Mutations at the interface between a nanobody and a Clostridium DUF2577 protein

The target is a DUF2577 domain-containing protein from Clostridium: MDYGIEFAQWLKKRNNKDRIGTTIGEVVRGGLDYRISIMDNKLYLDPSNSTLCNSLKDRVEERTIELNNTSYNAKITYSNILKKYDKVLVIENESGQHFFIVDKI

The starting binder is a nanobody: EVQLVESGGGLVQPGGSLRLSCVGSGRLDKYNSTGWYRQAPGQEPEFLARITNKGSTLYADSVKGRFTISRDLAKSTVYLQMDYLKPEDTAVYYCNARGGRPPDDAWGQGTQVTVSS

The two are predicted to dock like this:
Amino acid sequence: MDYGIEFAQWLKKRNNKDRIGTTIGEVVRGGLDYRISIMDNKLYLDPSNSTLCNSLKDRVEERTIELNNTSYNAKITYSNILKKYDKVLVIENESGQHFFIVDKI
Amino acid sequence: EVQLVESGGGLVQPGGSLRLSCVGSGRLDKYNSTGWYRQAPGQEPEFLARITNKGSTLYADSVKGRFTISRDLAKSTVYLQMDYLKPEDTAVYYCNARGGRPPDDAWGQGTQVTVSS
């Protein structure tokens, strides 16, 4: 029996016909209460049904930077990372109840 | 289609408190979440707080610790308790119910909050 066929059949059984899987989203608005459109505006994602990966979050980080053998404490501000019309990679979790917004593309 | 009605706005002195209510004419549990925004004249709308059907809450940093969002399932009502109000909190406050599929938003008409001595 062909392993690839068995694996494909197993994937079909786990993916009901309403699952989205992996898709591309478009940012409708960024910020804390973000909104992302997927499937040609058929579904919207926001903090209630999805999670931004850390690289996409507006945030402030403190880092130590070395310049000419001297260490400095620096504040790095990440702001306006998601803007309207940005494209993002979106992955649906196994249960189909939640989405991860992974990175800009 | 759900209609949202905000109430509880008004004039309050600095340091005072108000509780805003958002009542849905239909079932709010059909939506994934309900939240509050505000808009002062000449400014962009500002997100304040959101509560999901599962009870998770999200607050903007500008109001965290002073504002509390809560929900009464039996009354189809979401509340925004606002404490230690400041003049910069003066704005029209809007309730928003949000689903995941179009049409996915319902908005109220707004309630005015004015913080002035």

The site spans strands and loops of the target, combining charged Arg29, Arg35, Asp33 and Asp46 with packing surfaces at Leu32, Tyr44 and Pro47. The binder's framework residues Tyr37 and Phe47 join Arg50 of CDR2 around target Asp33, while CDR3 reaches target Arg35 and Tyr44. Numbering is sequential along each chain and follows no antibody scheme, and all mutations are in the binder. Every structure and binding effect here is inferred by computation rather than observed.

1. The first round makes p.Asp105Glu in CDR3, which the calculation disfavors. Aspartate forms a salt bridge with target Arg35, whereas the glutamate variant cannot be placed reliably. Since the charge is unchanged, length may matter in this setting.

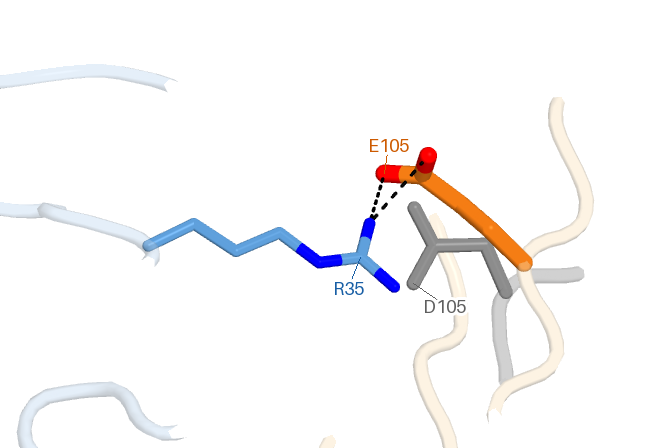
The p.Asp105Glu site beside target Arg35, with the old side chain gray, the new one orange and the target residue blue. Dashes in these pictures mark polar contacts in a single prediction; the text follows the consensus of the predictions, so the two can differ.

2. In CDR2, p.Leu58Tyr is predicted to be neutral. Tyrosine keeps leucine's packing against target Leu32 and Pro47 and also hydrogen-bonds to Asp33. The added contact brings no evident advantage, and leucine stays.

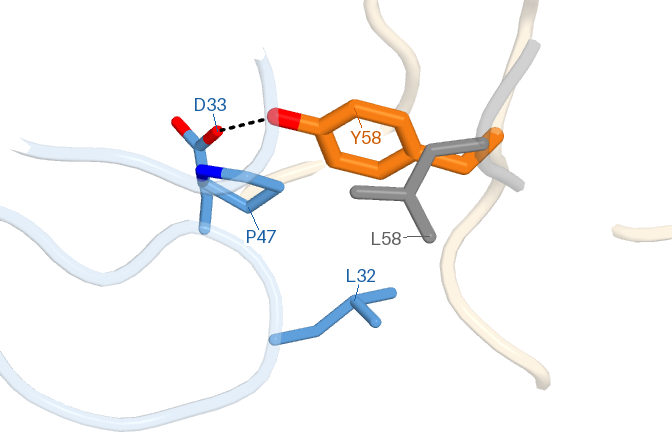
The p.Leu58Tyr site with target Leu32, Asp33 and Pro47.

3. With p.Arg50Asn, the nanobody is less likely to bind, by the model. Arginine pairs with target Asp33, a salt bridge that short, neutral asparagine cannot make. That loss is a plausible cause, although the variant's pose is uncertain.

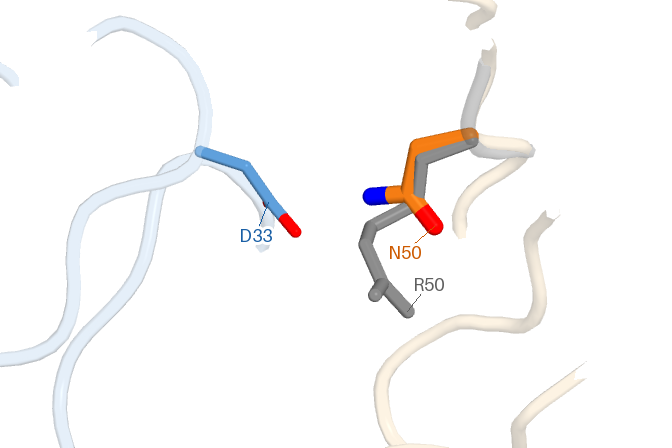
The p.Arg50Asn variant laid onto the earlier pose, with target Asp33.

4. The CDR2 mutation p.Thr52Tyr is strongly favored by the calculation. Threonine rests only on target Ser48, while tyrosine covers Asp46, Pro47 and Ser48, suggesting that a broad ring suits this loop. CDR3 also adjusts: Arg101 gains contact with target Tyr44, Gly100 and Asp104 lose theirs, and Arg98 loses its salt bridge to target Asp46. This design becomes the running best.

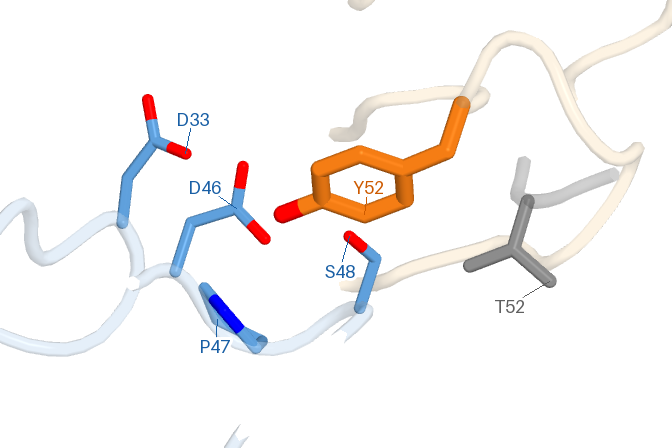
The p.Thr52Tyr site with target Asp33, Asp46, Pro47 and Ser48.

5. Repeated alongside Tyr52, p.Asp105Glu is predicted to be deleterious. A marginal contact with target Arg35 gives way to an equally faint one with Arg29. The cost may lie nearby, as binder Gly99 loses its backbone hydrogen bond to target Arg35, and binder Arg101 and Pro102 leave target Tyr44.

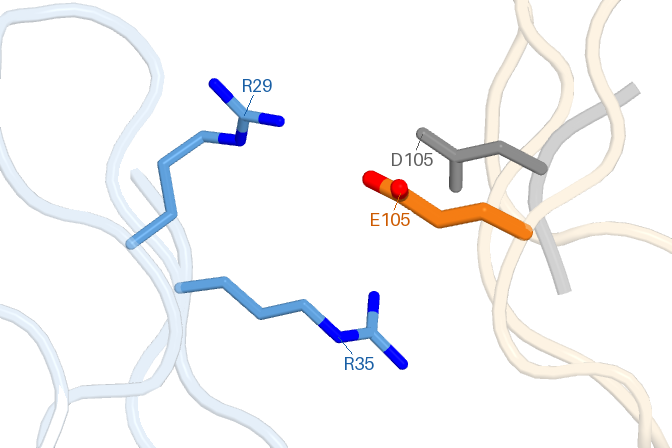
The p.Asp105Glu site with target Arg29 and Arg35.

6. With p.Asp105Gln, the modelled interaction gets much weaker. Aspartate only grazes target Arg35, and the variant has no dependable pose, so contacts explain little. Removing a negative charge near the target's arginines may contribute.

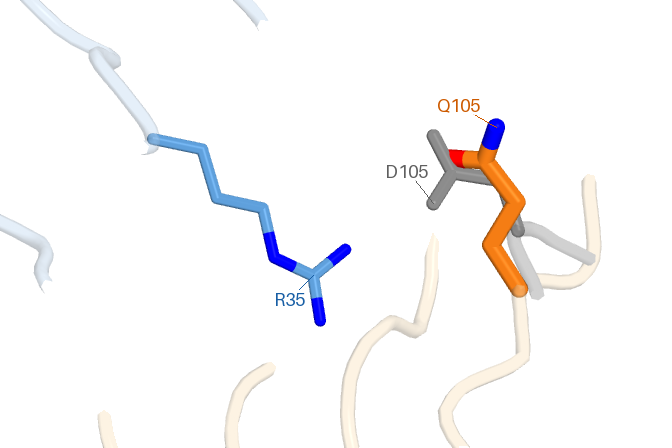
The p.Asp105Gln variant laid onto the earlier pose, with target Arg35.

7. The CDR3 variant p.Pro102Tyr is expected to be a weaker binder. Proline's packing against target Arg35 and Tyr44 is replaced by a backbone hydrogen bond to Arg35. Binder Arg98 gains a bond to target Asp33, but binder Arg101 leaves target Tyr44 and binder Asp104 loses its salt bridge to target Arg35. The losses apparently outweigh the gains.

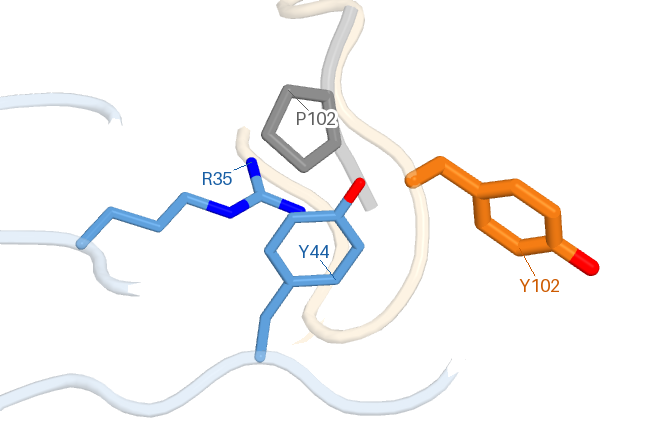
The p.Pro102Tyr site with target Arg35 and Tyr44, the old binder laid onto the new pose.

8. Together, p.Tyr59Phe in CDR2 and p.Asp104Leu in CDR3 are strongly disfavored by the calculation. Either ring at position 59 merely brushes target Leu32, while leucine forfeits the salt bridge to target Arg35. The pose shifts, and binder Pro103 replaces Arg101 and Pro102 against target Tyr44. The lost charge is a reasonable suspect, but neither mutation is tested alone.

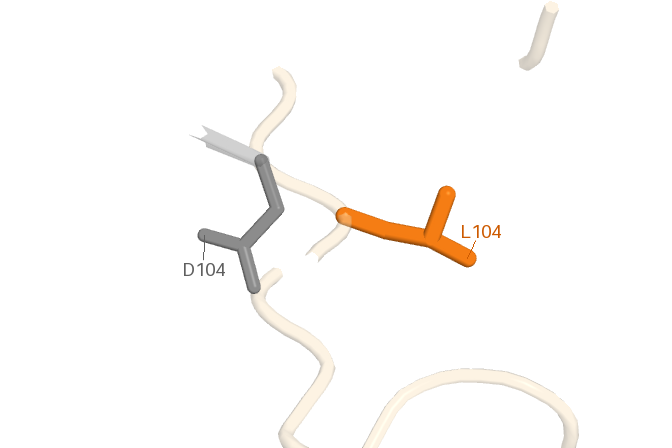
The p.Asp104Leu site, the old binder laid onto the new pose, with no target residue close enough to draw.

9. The CDR3 pair p.Gly100Leu and p.Asp105Glu is predicted to be beneficial. Position 100 exchanges a backbone hydrogen bond to target Arg35 for one with the backbone of target Tyr44, and leucine lies against target Asn49. Glu105 forms a salt bridge with target Arg29. Among other adjustments, binder Arg98 regains target Asp46 and binder Asn32 bonds to target Ser48. Glu105 alone is disfavored, so Leu100 may either offset it or arrange the loop to suit it. Both enter the running best.

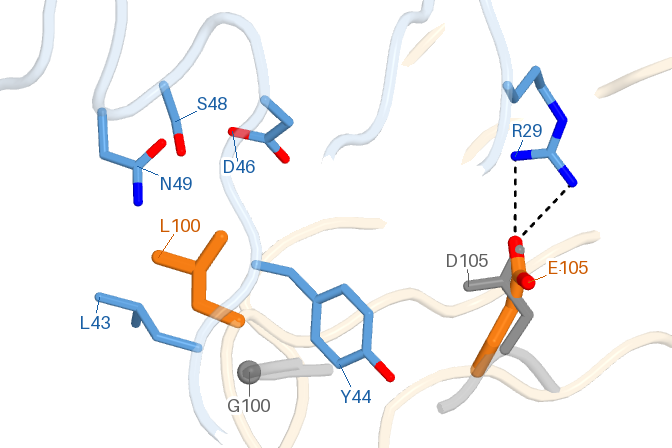
The p.Gly100Leu and p.Asp105Glu sites with target Arg29, Tyr44 and Asn49, the old binder laid onto the new pose.

10. With p.Arg101Phe, the modelled interaction is about as strong as before. Phenylalanine keeps arginine's contact with target Leu43 and reaches Tyr3, Phe7 and Trp10. Losses elsewhere, including the salt bridge from binder Arg98 to target Asp46, may cancel the gain. Arg101 stays.

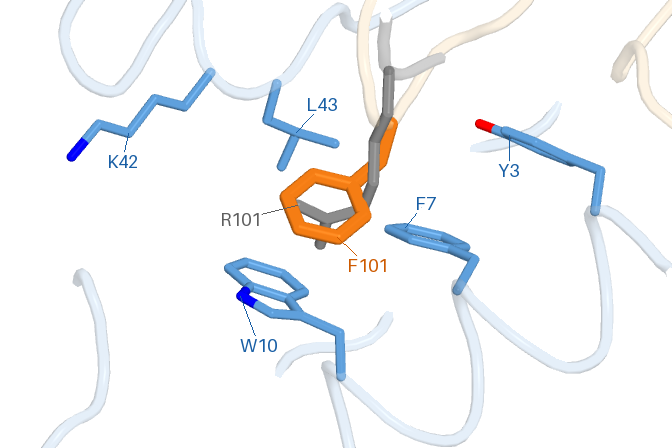
The p.Arg101Phe site with target Tyr3, Phe7, Trp10 and Leu43, the old binder laid onto the new pose.

11. Combining p.Asn32Tyr in CDR1 with p.Arg98Leu in CDR3 is predicted to be neutral. Tyr32 loses the hydrogen bond to target Ser48, and binder Glu105 parts from target Arg29. Leu98 still lies against target Arg35 but gives up salt bridges to target Asp33 and Asp46. Removing a positive charge near the target's arginines may compensate. Neither mutation is kept.

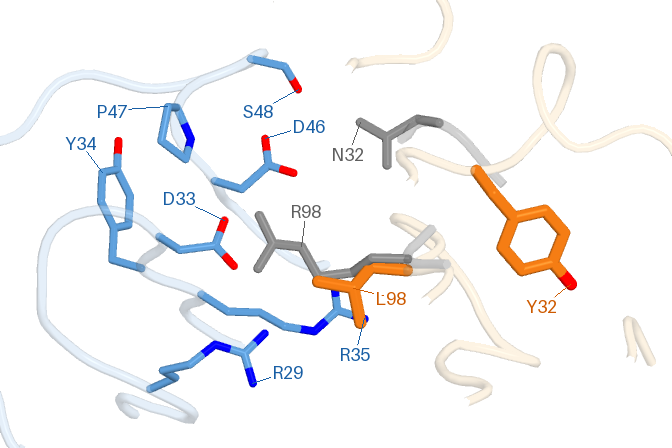
The p.Asn32Tyr and p.Arg98Leu sites with target Arg29, Asp33, Arg35, Asp46 and Ser48.

12. The p.Arg50Pro variant is far less likely to bind, by the model, and has no reliable pose. Like asparagine, proline cannot supply the salt bridge to target Asp33, and it may also distort the binder's backbone.

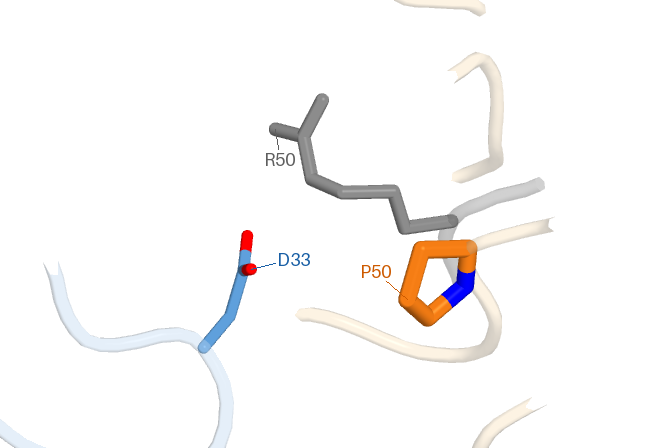
The p.Arg50Pro site with target Asp33.

13. The calculation is indifferent to p.Arg101Met. Arginine rests on target Leu43, while methionine only skims Lys42, Leu43 and Tyr44. With three different side chains faring alike, the position appears tolerant, and the running best is unchanged.

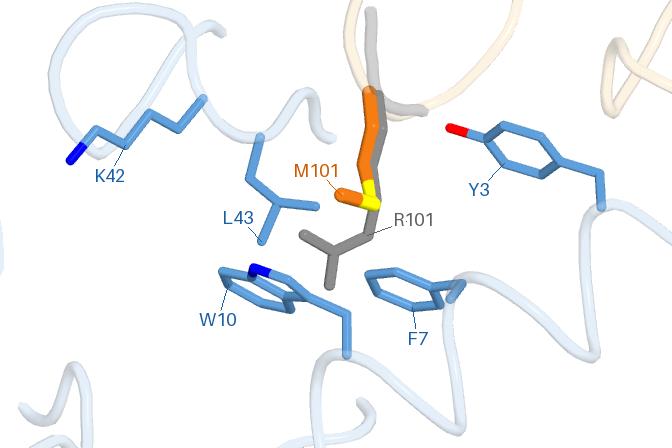
The p.Arg101Met site with target Trp10, Lys42 and Leu43, the old binder laid onto the new pose.

14. In CDR1, p.Ser33Arg is predicted to be highly deleterious. Serine scarcely reaches target Asp46. Although arginine could in principle pair with that acid, the variant cannot be positioned with confidence, perhaps because there is too little room.

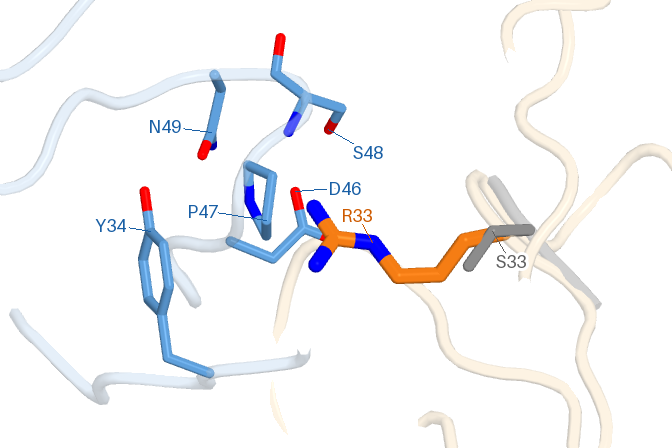
The p.Ser33Arg variant laid onto the earlier pose, with target Tyr34, Asp46 and Ser48.

15. With p.Pro102Glu, the design is expected to be a stronger binder. Proline's contact with target Lys42 gives way to a backbone hydrogen bond to target Arg35. Binder Pro103 settles on target Tyr44, binder Leu58 returns to target Pro47, and binder Arg98 bonds to the backbone of target Tyr34. Tyrosine makes a similar backbone bond in round 7, so the difference may lie in the negative charge or the altered loop around it. Glu102 joins the running best.

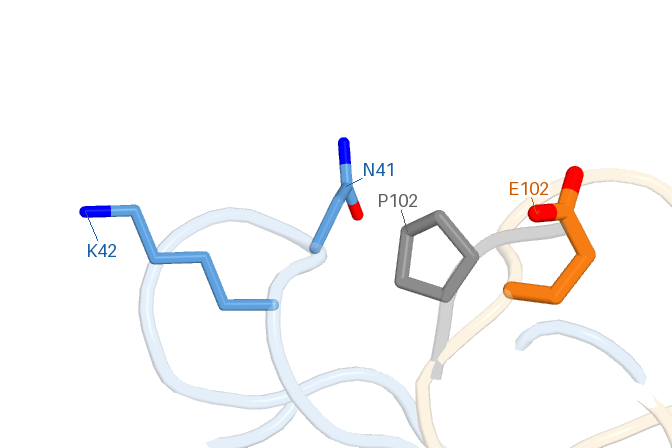
The p.Pro102Glu site with target Asn41 and Lys42.

16. The mutation p.Leu100Ile leaves the modelled interaction essentially unchanged. Packing moves from target Asn49 to Leu43, while the backbone bond to target Tyr44 persists and may matter more than side-chain branching. Leucine is retained.

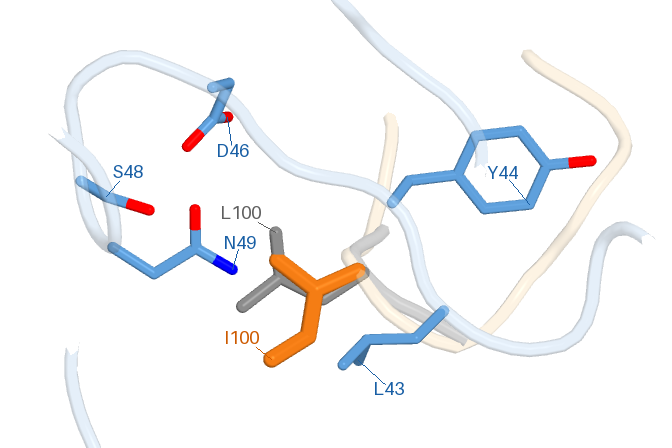
The p.Leu100Ile site with target Leu43, Tyr44 and Asn49.

17. The calculation neither favors nor disfavors p.Arg98His. Histidine keeps the packing against target Arg35 and hydrogen-bonds to Arg29 and Asp46. Arginine's salt bridges disappear along with its like-charge contacts, which may again balance out. Arg98 stays.

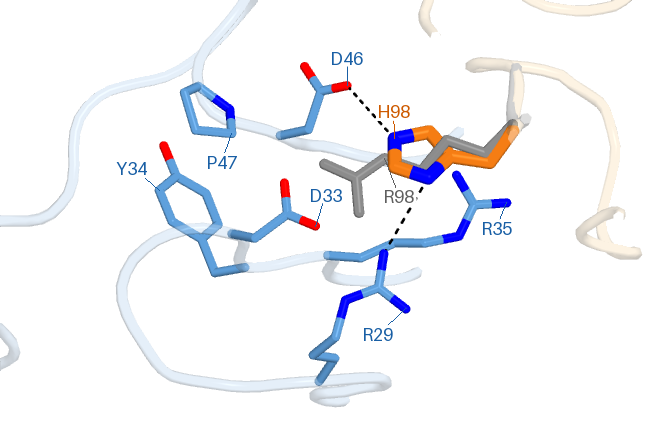
The p.Arg98His site with target Arg29, Asp33, Arg35 and Asp46.

18. In CDR2, p.Leu58Val is predicted to be neutral. The shorter valine loses target Pro47 and hardly reaches Leu32. Taken with round 2, this suggests that packing here contributes little, and the mutation is not kept.

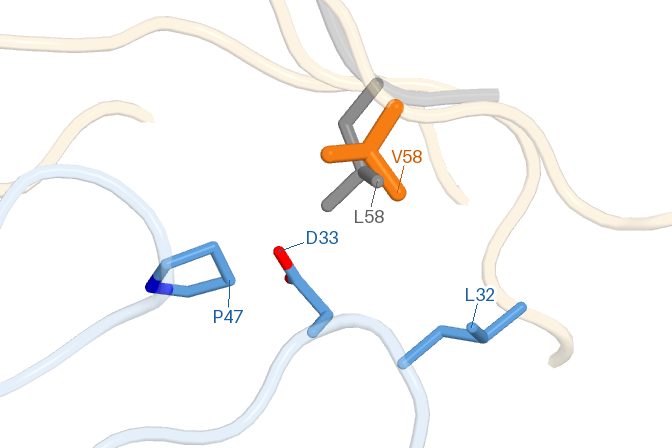
The p.Leu58Val site with target Leu32, Asp33 and Pro47.

The overall best design comes from round 15 and carries p.Thr52Tyr, p.Gly100Leu, p.Pro102Glu and p.Asp105Glu. Its interface is modelled with confidence, and it is expected to be a much stronger binder than the starting nanobody.

Its sequence is: EVQLVESGGGLVQPGGSLRLSCVGSGRLDKYNSTGWYRQAPGQEPEFLARIYNKGSTLYADSVKGRFTISRDLAKSTVYLQMDYLKPEDTAVYYCNARGLREPDEAWGQGTQVTVSS

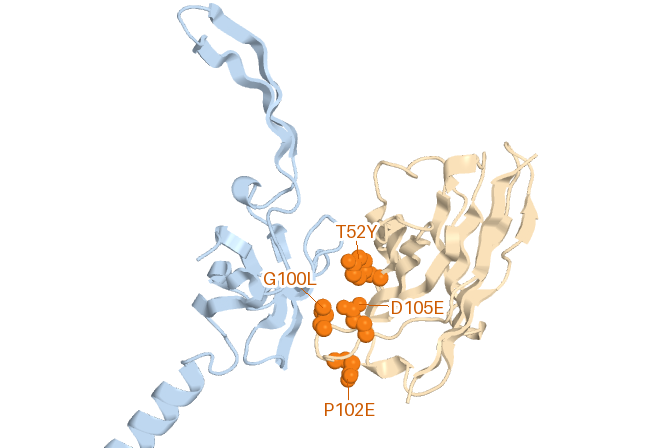
The final complex, with the target pale blue, the binder pale orange and the side chains that differ from the start as orange spheres.

Against this target, the predictions favor a binder with arginine at position 50 to pair with target Asp33, and tyrosine at 52 against the loop around target Ser48. Binder Tyr37 and Phe47 also contact target Asp33, though they are never varied. In CDR3, the favored arrangement has leucine or isoleucine at 100, with its backbone bonded to target Tyr44, and glutamates at 102 and 105 near the target's arginines. Glu105 is favored only when introduced with Leu100. Binder positions 58, 98 and 101 accept several side chains without predicted gain.

The calculations argue against replacing binder Arg50, or placing arginine at 33, tyrosine at 102 or glutamine at 105. They also disfavor combining Phe59 with Leu104.